Biochemist: The target is glucosamine 6-phosphate N-acetyltransferase: MNEEYLFDKSLLEKLDFQPAKNVFNPFISAGNPGKGLCVRPLSTGDYDKGFMELLGQLTDSGHPTKEEFLEKFKAMKECVNTYFVTVIEDLNTNKIIGAATLVVEHKFIHRCSKRGHLEDVVVNNTYRGKQLGKLIVVTVTLLAKQLGCYKMSLECKDKLIPFYVSLGYKLEPGNSNSMVQRFNVAPS

The starting minibinder is: KVFVEESSDAFYVKIYEDDNGMPYADAKFDDDEMTDEDYKILRKALLDYFGSKEDVEEFLNLMM

Backbone model:
């Protein structure tokens, strides 16, 4: 099968990690992620490299078939300049060991602007000590900046606030766009 | 206000708020130099803050 990337891998090659170098020890980047590792767009071959198994660490993946994966891949790719799923591959095992999704929100406000939203951050929990969580998040954050997004936002557990703050995210109390209305309704 | 500050020869972690209540975190790890005692100290300090072992390990899985 001819492999196809979800988006142009050269977008990742352009990323300037210098503003983020202080969060890494030692310094790593998408272009230099560590020995035997590769940061790249999701590919059509990644189902066979354990991509859905990796996502199972976050939540129930539903165990889709390869055909269901490829149909979703095609659907995301057809949304021009919208979905940027980035992965980390271990080249020694040919397994996907990290992933994060950037969703670009195309807006009319702010003079036809765009905003980034971070989704589905996951790192294989046996790969500790390689800074992969920081790497994948910084990579897709810089990608959002490179694509001209005026901000990057996310939702996380309260307890993960220190992780994202350590990477330059800021909590916006009182200015959150997240609003909720709870209804006290009887179960049906 | 400082919620966590702990260090060794191999790591440093600080979780705090500034005067405006804005959260901050600084962390550095030299994973090659971390000993079992370093991990014990680190996990204990984070457990007091996070309140569960699961949240400590999730944080470390992302940070390290």
């Amino acid at each position: 099968m001819n492999e196809e990337y979800l988006f142009d891998k050269s977008l990742l090659e352009k990323l300037d990690f210098q503003p983020a170098k202080n969060v890494f020890n030692p310094f790593i980047s998408a272009g230099n992620p560590g020995k035997g590792l590769c940061v790249r767009p999701l590919s059509t071959g990644d189902y066979d490299k354990g991509f859905m198994e990796l996502l199972g660490q976050l939540t129930d993946s539903g165990h889709p078939t390869k055909e269901e994966f490829l149909e979703k891949f095609k659907a995301m790719k057809e949304c021009v300049n919208t979905y940027f799923v980035t992965v980390i591959e271990d080249l020694n095992t040919n397994k996907i060991i990290g992933a994060a999704t950037l969703v670009v929100e195309h807006k009319f406000i702010h003079r036809c602007s765009k905003r980034g939203h971070l989704e589905d951050v996951v790192v294989n929990n046996t790969y500790r000590g390689k800074q992969l969580g920081k790497l994948i998040v910084v990579t897709v954050t810089l990608l959002a900046k490179q694509l001209g997004c005026y901000k990057m936002s996310l939702e996380c557990k309260d307890k993960l606030i220190p992780f994202y703050v350590s990477l330059g995210y800021k909590l916006e109390p009182g200015n959150s766009n997240s609003m909720v209305q709870r209804f006290n309704v009887a179960p049906s | 206000k400082v919620f966590v500050e702990e260090s060794s020869d191999a790591f440093y972690v600080k979780i705090y708020e500034d005067d405006n209540g804005m959260p901050y975190a600084d962390a550095k790890f030299d994973d090659d130099e971390m000993t079992d005692e370093d991990y014990k100290i680190l996990r204990k300090a984070l457990l007091d803050y996070f309140g569960s072992k699961e949240d400590v390990e999730e944080f470390l899985n992302l940070m390290m």

Structural biologist: Every structure and binding outcome here is computed rather than measured.

Biochemist: What happens when the binder takes Asn20Glu, Tyr24Val and Phe50Met?

Structural biologist: Asn20, in a loop, has no steady contact. Tyr24, on strand 3, grazes the target's Val165, and Phe50, on helix 1, rests against its Lys159. Predicted binding is far weaker, with no reliable pose to show which mutation matters. The starting design stays.

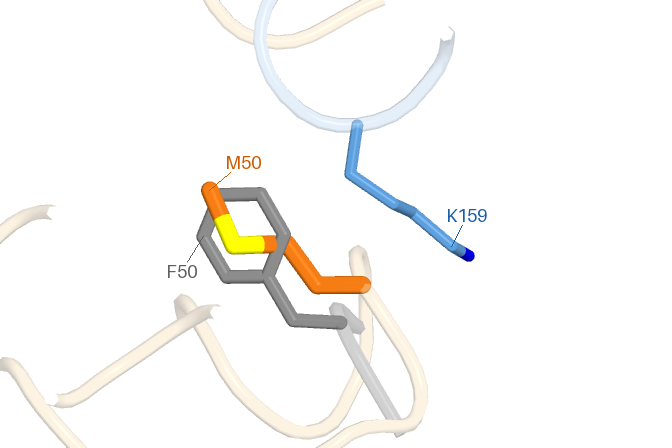
Phe50Met beside target Lys159, overlaid on the earlier pose, with the old side chain gray, the new one orange and target residues blue. Here and below, any dashes link polar atoms that lie close in one sampled model; some don't hold up in repeat predictions, and the text doesn't count them.

Biochemist: What about Asn20Glu and Phe50Met with Met22Gln?

Structural biologist: Met22, on strand 3, lies against the target's Leu171 and Pro173. This step ranks far higher and becomes the best design so far. Glu20 forms a salt bridge with target Lys170, while Gln22 meets Val165, Lys170 and Leu171 and hydrogen-bonds to the Leu171 backbone. Met50 still touches Lys159. Elsewhere, binder Ala25 gains a backbone hydrogen bond to target Pro162, and binder Asp55 a salt bridge to Lys157. The new polar pairings plausibly anchor the binder, though the credit is shared.

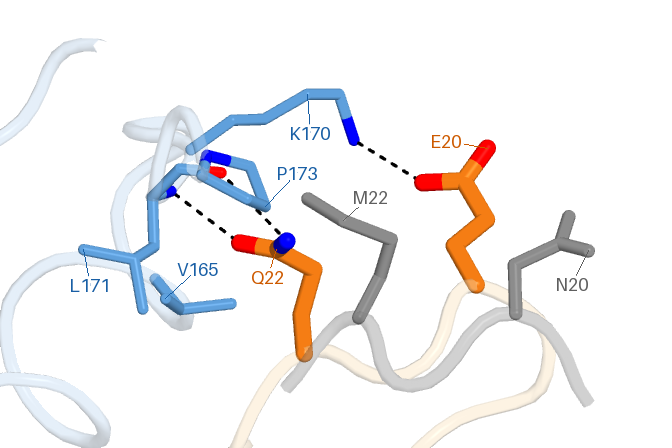
Met22Gln and Asn20Glu with target Val165, Lys170, Leu171 and Pro173.

Biochemist: With those three carried forward, how do Met50Leu and Leu62Lys fare?

Structural biologist: Leu62, on helix 2, nestles against the target's Leu160 and Phe163 and shares a backbone hydrogen bond with Lys134, while Met50 contacts Lys159. The pair is computed to be strongly unfavorable. No dependable pose emerges, but putting a charge against that hydrophobic patch is probably costly.

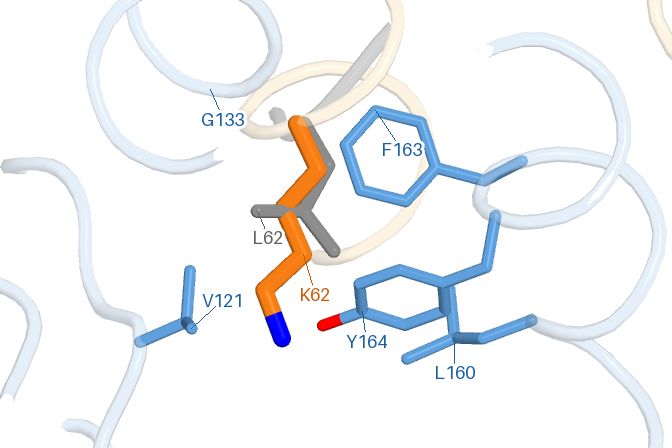
Leu62Lys among target Val121, Gly133, Leu160, Phe163 and Tyr164.

Biochemist: And Pro23Glu with Tyr24Phe, on strand 3?

Structural biologist: Pro23 sits against the target's Ile161 and Pro162, and Tyr24 now covers Val165 and Ser166. The step is expected to reduce affinity sharply, and the binder's placement becomes uncertain. Glutamate may suit that nonpolar surface poorly, or the tyrosine hydroxyl may be missed.

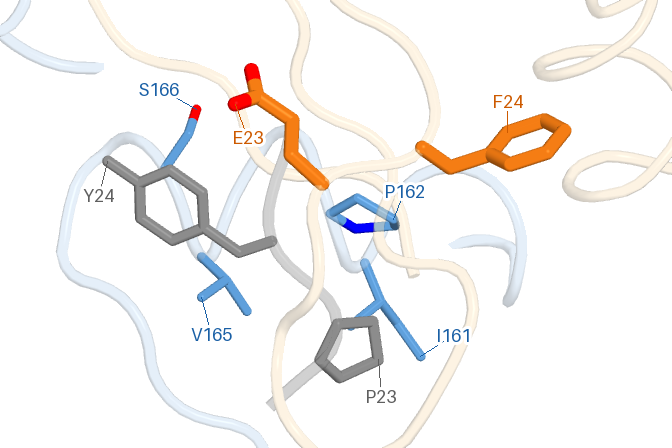
Pro23Glu and Tyr24Phe overlaid on the earlier pose, near target Ile161, Pro162, Val165 and Ser166.

Biochemist: What do Tyr49Asp and Asn61Tyr do?

Structural biologist: Tyr49, on helix 1, leans on the target's Pro162. Asn61, on helix 2, hydrogen-bonds to the backbone of target Val123 and touches Asn125. The variant ranks far lower. Asp49 trades Pro162 for a backbone hydrogen bond with Lys159, and Tyr61 lies along Val122, Val123 and Asn125 without the old hydrogen bond. Binder Ala25 and Glu57 lose backbone bonds too, so the new contacts apparently fail to compensate.

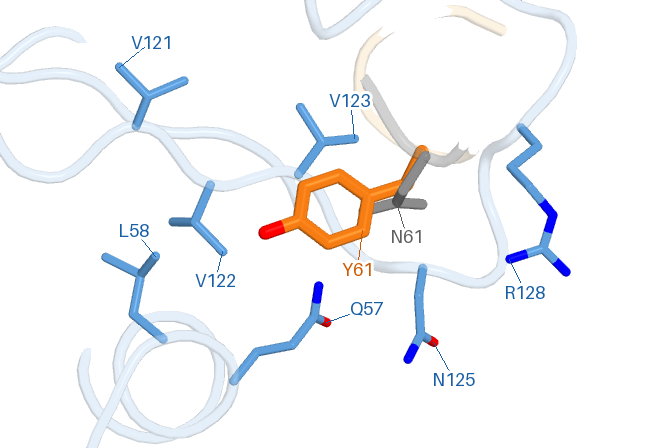
Asn61Tyr with target Val121, Val122, Val123, Asn125 and Arg128.

Biochemist: Suppose the mutations are Gln22His, Lys28Leu and Glu58Asp.

Structural biologist: Gln22 holds the target's Leu171 backbone, and Lys28, on the same strand, just brushes its Asn25. Glu58, on helix 2, touches target Leu160 and forms a salt bridge with Lys157. Predicted binding is weaker. Leu28 settles against Asn25, but His22 has no steady contact, Asp58 hardly reaches Lys157, and the bridge from binder Glu20 disappears. Aspartate, one carbon shorter than glutamate, may simply lack the reach.

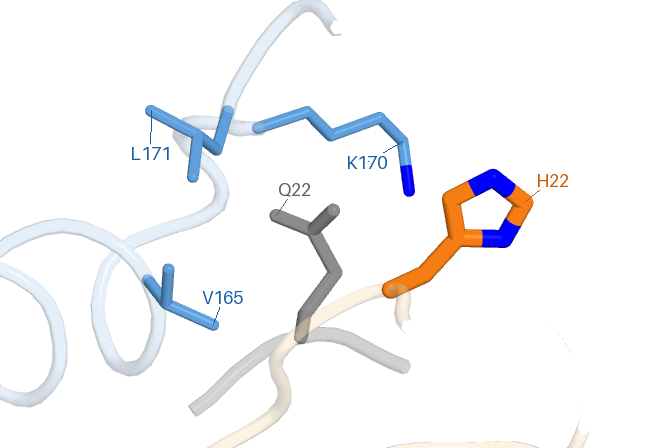
Gln22His with target Val165, Lys170 and Leu171.

Biochemist: How does Tyr49Arg work alongside Leu62Lys?

Structural biologist: Both replace residues on nonpolar target surface, Tyr49 at Pro162 and Leu62 at Leu160 and Phe163. The combination is computed to be highly unfavorable and yields no trustworthy pose. Lys62 has now fared badly with two different partners, which suggests that position prefers a hydrophobic side chain.

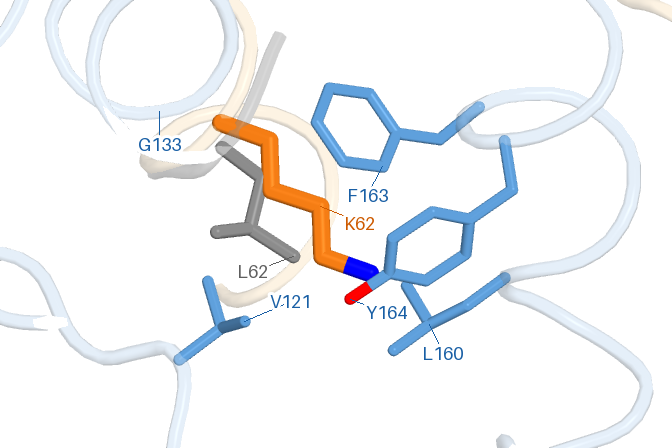
Leu62Lys overlaid on the earlier pose, among target Val121, Gly133, Leu160, Phe163 and Tyr164.

Biochemist: What about Ala25Ile, Asn61Thr and Leu62Met?

Structural biologist: Ala25, on strand 3, touches the target's Pro162, and the three residues hydrogen-bond to the target backbone at Pro162, Val123 and Lys134, respectively. This step ranks lower. All three bonds vanish, although Ile25 still touches Pro162, Thr61 gains a hydrogen bond to Arg128, and Met62 keeps the hydrophobic patch. The changed shapes may push the chains out of close alignment.

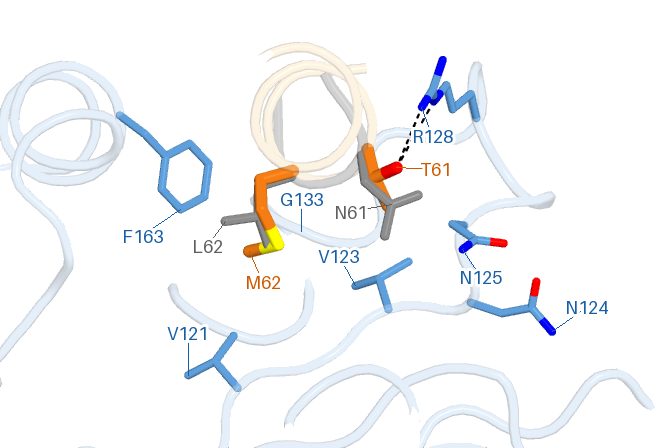
Leu62Met and Asn61Thr with target Val121, Val123, Asn125, Arg128 and Phe163.

Biochemist: And Tyr24Phe combined with Asp31Thr and Leu60Met?

Structural biologist: Tyr24 covers the target's Val165 and Ser166, the loop residue Asp31 meets its Gly129, and Leu60, on helix 2, skims its Arg128. Predicted binding is much weaker, without a credible pose. Every replacement of Tyr24 so far accompanies a large drop, hinting that tyrosine matters, though it never changes alone.

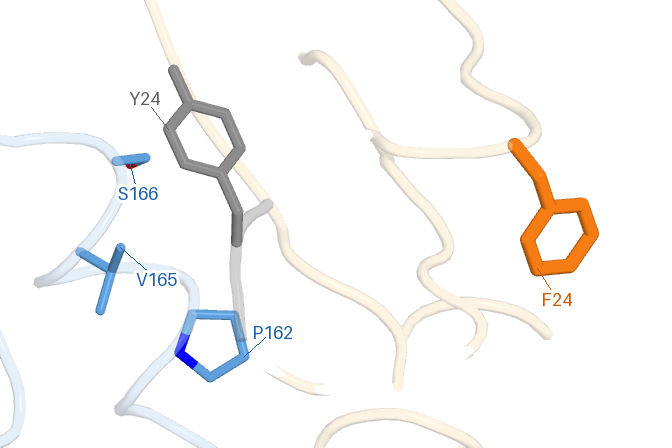
Tyr24Phe overlaid on the earlier pose, near target Pro162, Val165 and Ser166.

Biochemist: What comes of Leu60Gln and Met63Leu?

Structural biologist: Leu60 only grazes the target's Arg128, while Met63, also on helix 2, rests on Phe163. The pair is expected to reduce affinity greatly. Locally little seems amiss, since Gln60 lies against Arg128 and Leu63 keeps Phe163. Farther away, binder Glu20 loses its salt bridge and Gln22 its hydrogen bond, so the binder may shift at the expense of those anchors.

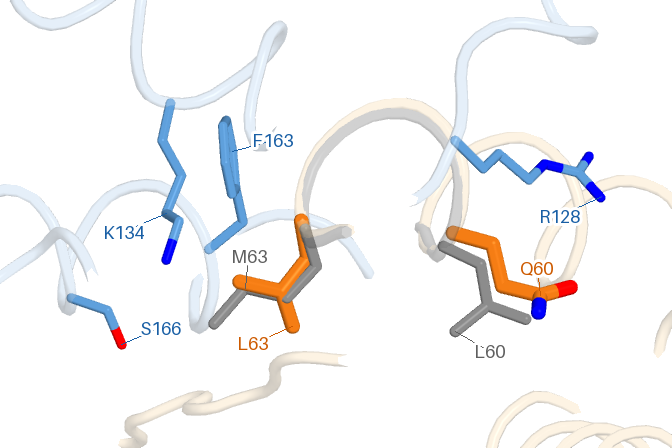
Met63Leu and Leu60Gln with target Arg128, Lys134, Phe163 and Ser166.

Biochemist: How do Arg43Met, Asp55Asn and Leu60Lys compare?

Structural biologist: Arg43, on helix 1, sits near a like charge, the target's Arg128, which Leu60 also brushes. Asp55, on helix 2, pairs with target Lys157. The variant ranks far lower and has no convincing pose. Any relief from removing Arg43 may be outweighed by neutralizing Asp55 and placing a new positive charge near Arg128.

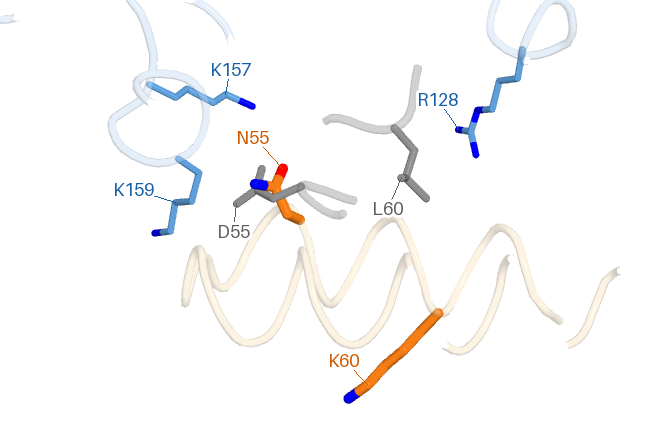
Asp55Asn and Leu60Lys overlaid on the earlier pose, with target Arg128, Lys157 and Lys159.

Biochemist: What about Gln22Lys with Phe59Lys?

Structural biologist: Gln22 bonds to the target's Leu171 backbone beside Lys170, and Phe59, on helix 2, presses on its Leu160 and Phe163. These mutations are computed to be very unfavorable, leaving the pose unresolved. One lysine would probably face a like charge and the other a greasy surface.

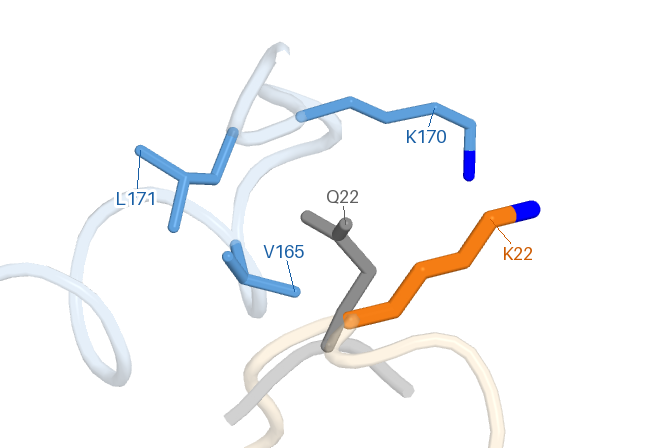
Gln22Lys overlaid on the earlier pose, near target Val165, Lys170 and Leu171.

Biochemist: And Glu58Tyr with Leu60Ala?

Structural biologist: Glu58 pairs with the target's Lys157 and touches Leu160, whereas Leu60 is marginal at Arg128. Predicted binding is far weaker, and no placement is reliable. Tyrosine cannot make that salt bridge, a plausible cost. Still, every change to Leu60 also accompanies a large drop, which its slight contact does not explain.

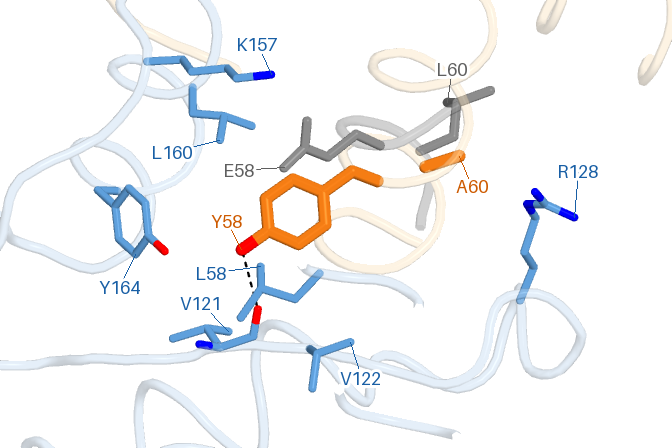
Glu58Tyr and Leu60Ala with target Val121, Arg128, Lys157, Leu160 and Tyr164.

Biochemist: What do Asp31Tyr and Tyr39Met bring?

Structural biologist: Asp31 meets the target's Gly129, while Tyr39, on helix 1, has no steady contact. The step is expected to reduce affinity substantially, with no firm pose. A small acid may suit this target loop, which carries Arg128 and Lys130, better than a bulky ring does.

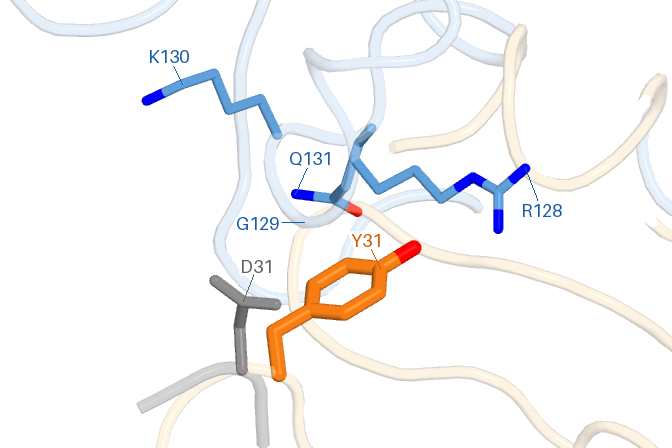
Asp31Tyr overlaid on the earlier pose, beside target Arg128, Gly129, Lys130 and Gln131.

Biochemist: And Tyr39Met paired with Asp18Asn?

Structural biologist: Neither Tyr39 nor Asp18, on strand 2, touches the target steadily. This pair ranks higher and becomes the best design so far. Asn18 just brushes target Val165 and Met39 grazes Arg128, contacts too slight to explain the gain. Since Met39 is tolerated here, Asp31Tyr looks the likelier cause of the previous drop.

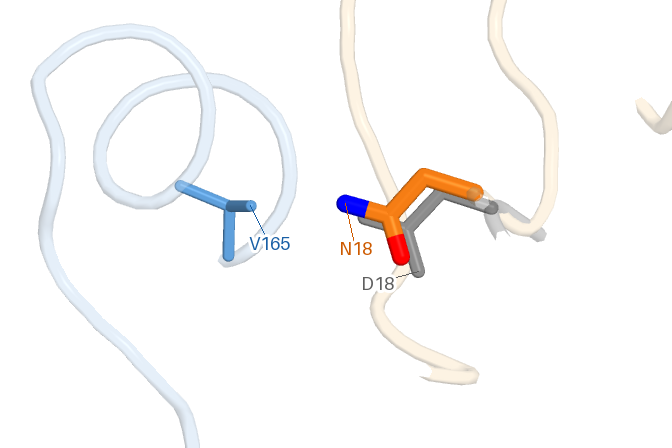
Asp18Asn beside target Val165.

Biochemist: Which design is best overall?

Structural biologist: That one, carrying Asp18Asn, Asn20Glu, Met22Gln, Tyr39Met and Phe50Met. Its modelled interface is confident, and its predicted binding is far stronger than the starting design's.

Its sequence is: KVFVEESSDAFYVKIYENDEGQPYADAKFDDDEMTDEDMKILRKALLDYMGSKEDVEEFLNLMM

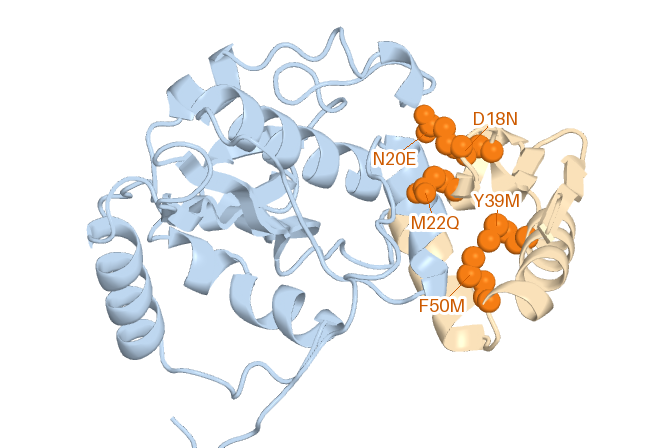
The final complex, with the target pale blue, the binder pale orange and side chains that differ from the start as orange spheres.

Biochemist: So what does this target want from a binder?

Structural biologist: The predictions favor nonpolar cover for the target helix around Leu160 to Ser166. Binder Phe59, Leu62 and Met63 gather at Phe163, Pro23, a small Ala25 and Tyr49 meet Pro162, and Tyr24 covers Val165 and Ser166.

Around that core, they favor acids facing the target's positive charges: binder Glu20 for Lys170, Asp55 and Glu58 for Lys157, and Glu57 for Arg128. The binder's amides, Gln22 and Asn61, hydrogen-bond to the target backbone at Leu171 and Val123, and its terminal Met64 bonds backbone to backbone with the Gly129 to Gln131 loop.

They disfavor charges on the hydrophobic patch, lysines near the target's basic residues, shortened or neutralized salt-bridge partners, bulk at binder position 31, and replacing Tyr24 or Leu60. Because the mutations always come in groups, each single-position preference remains an inference.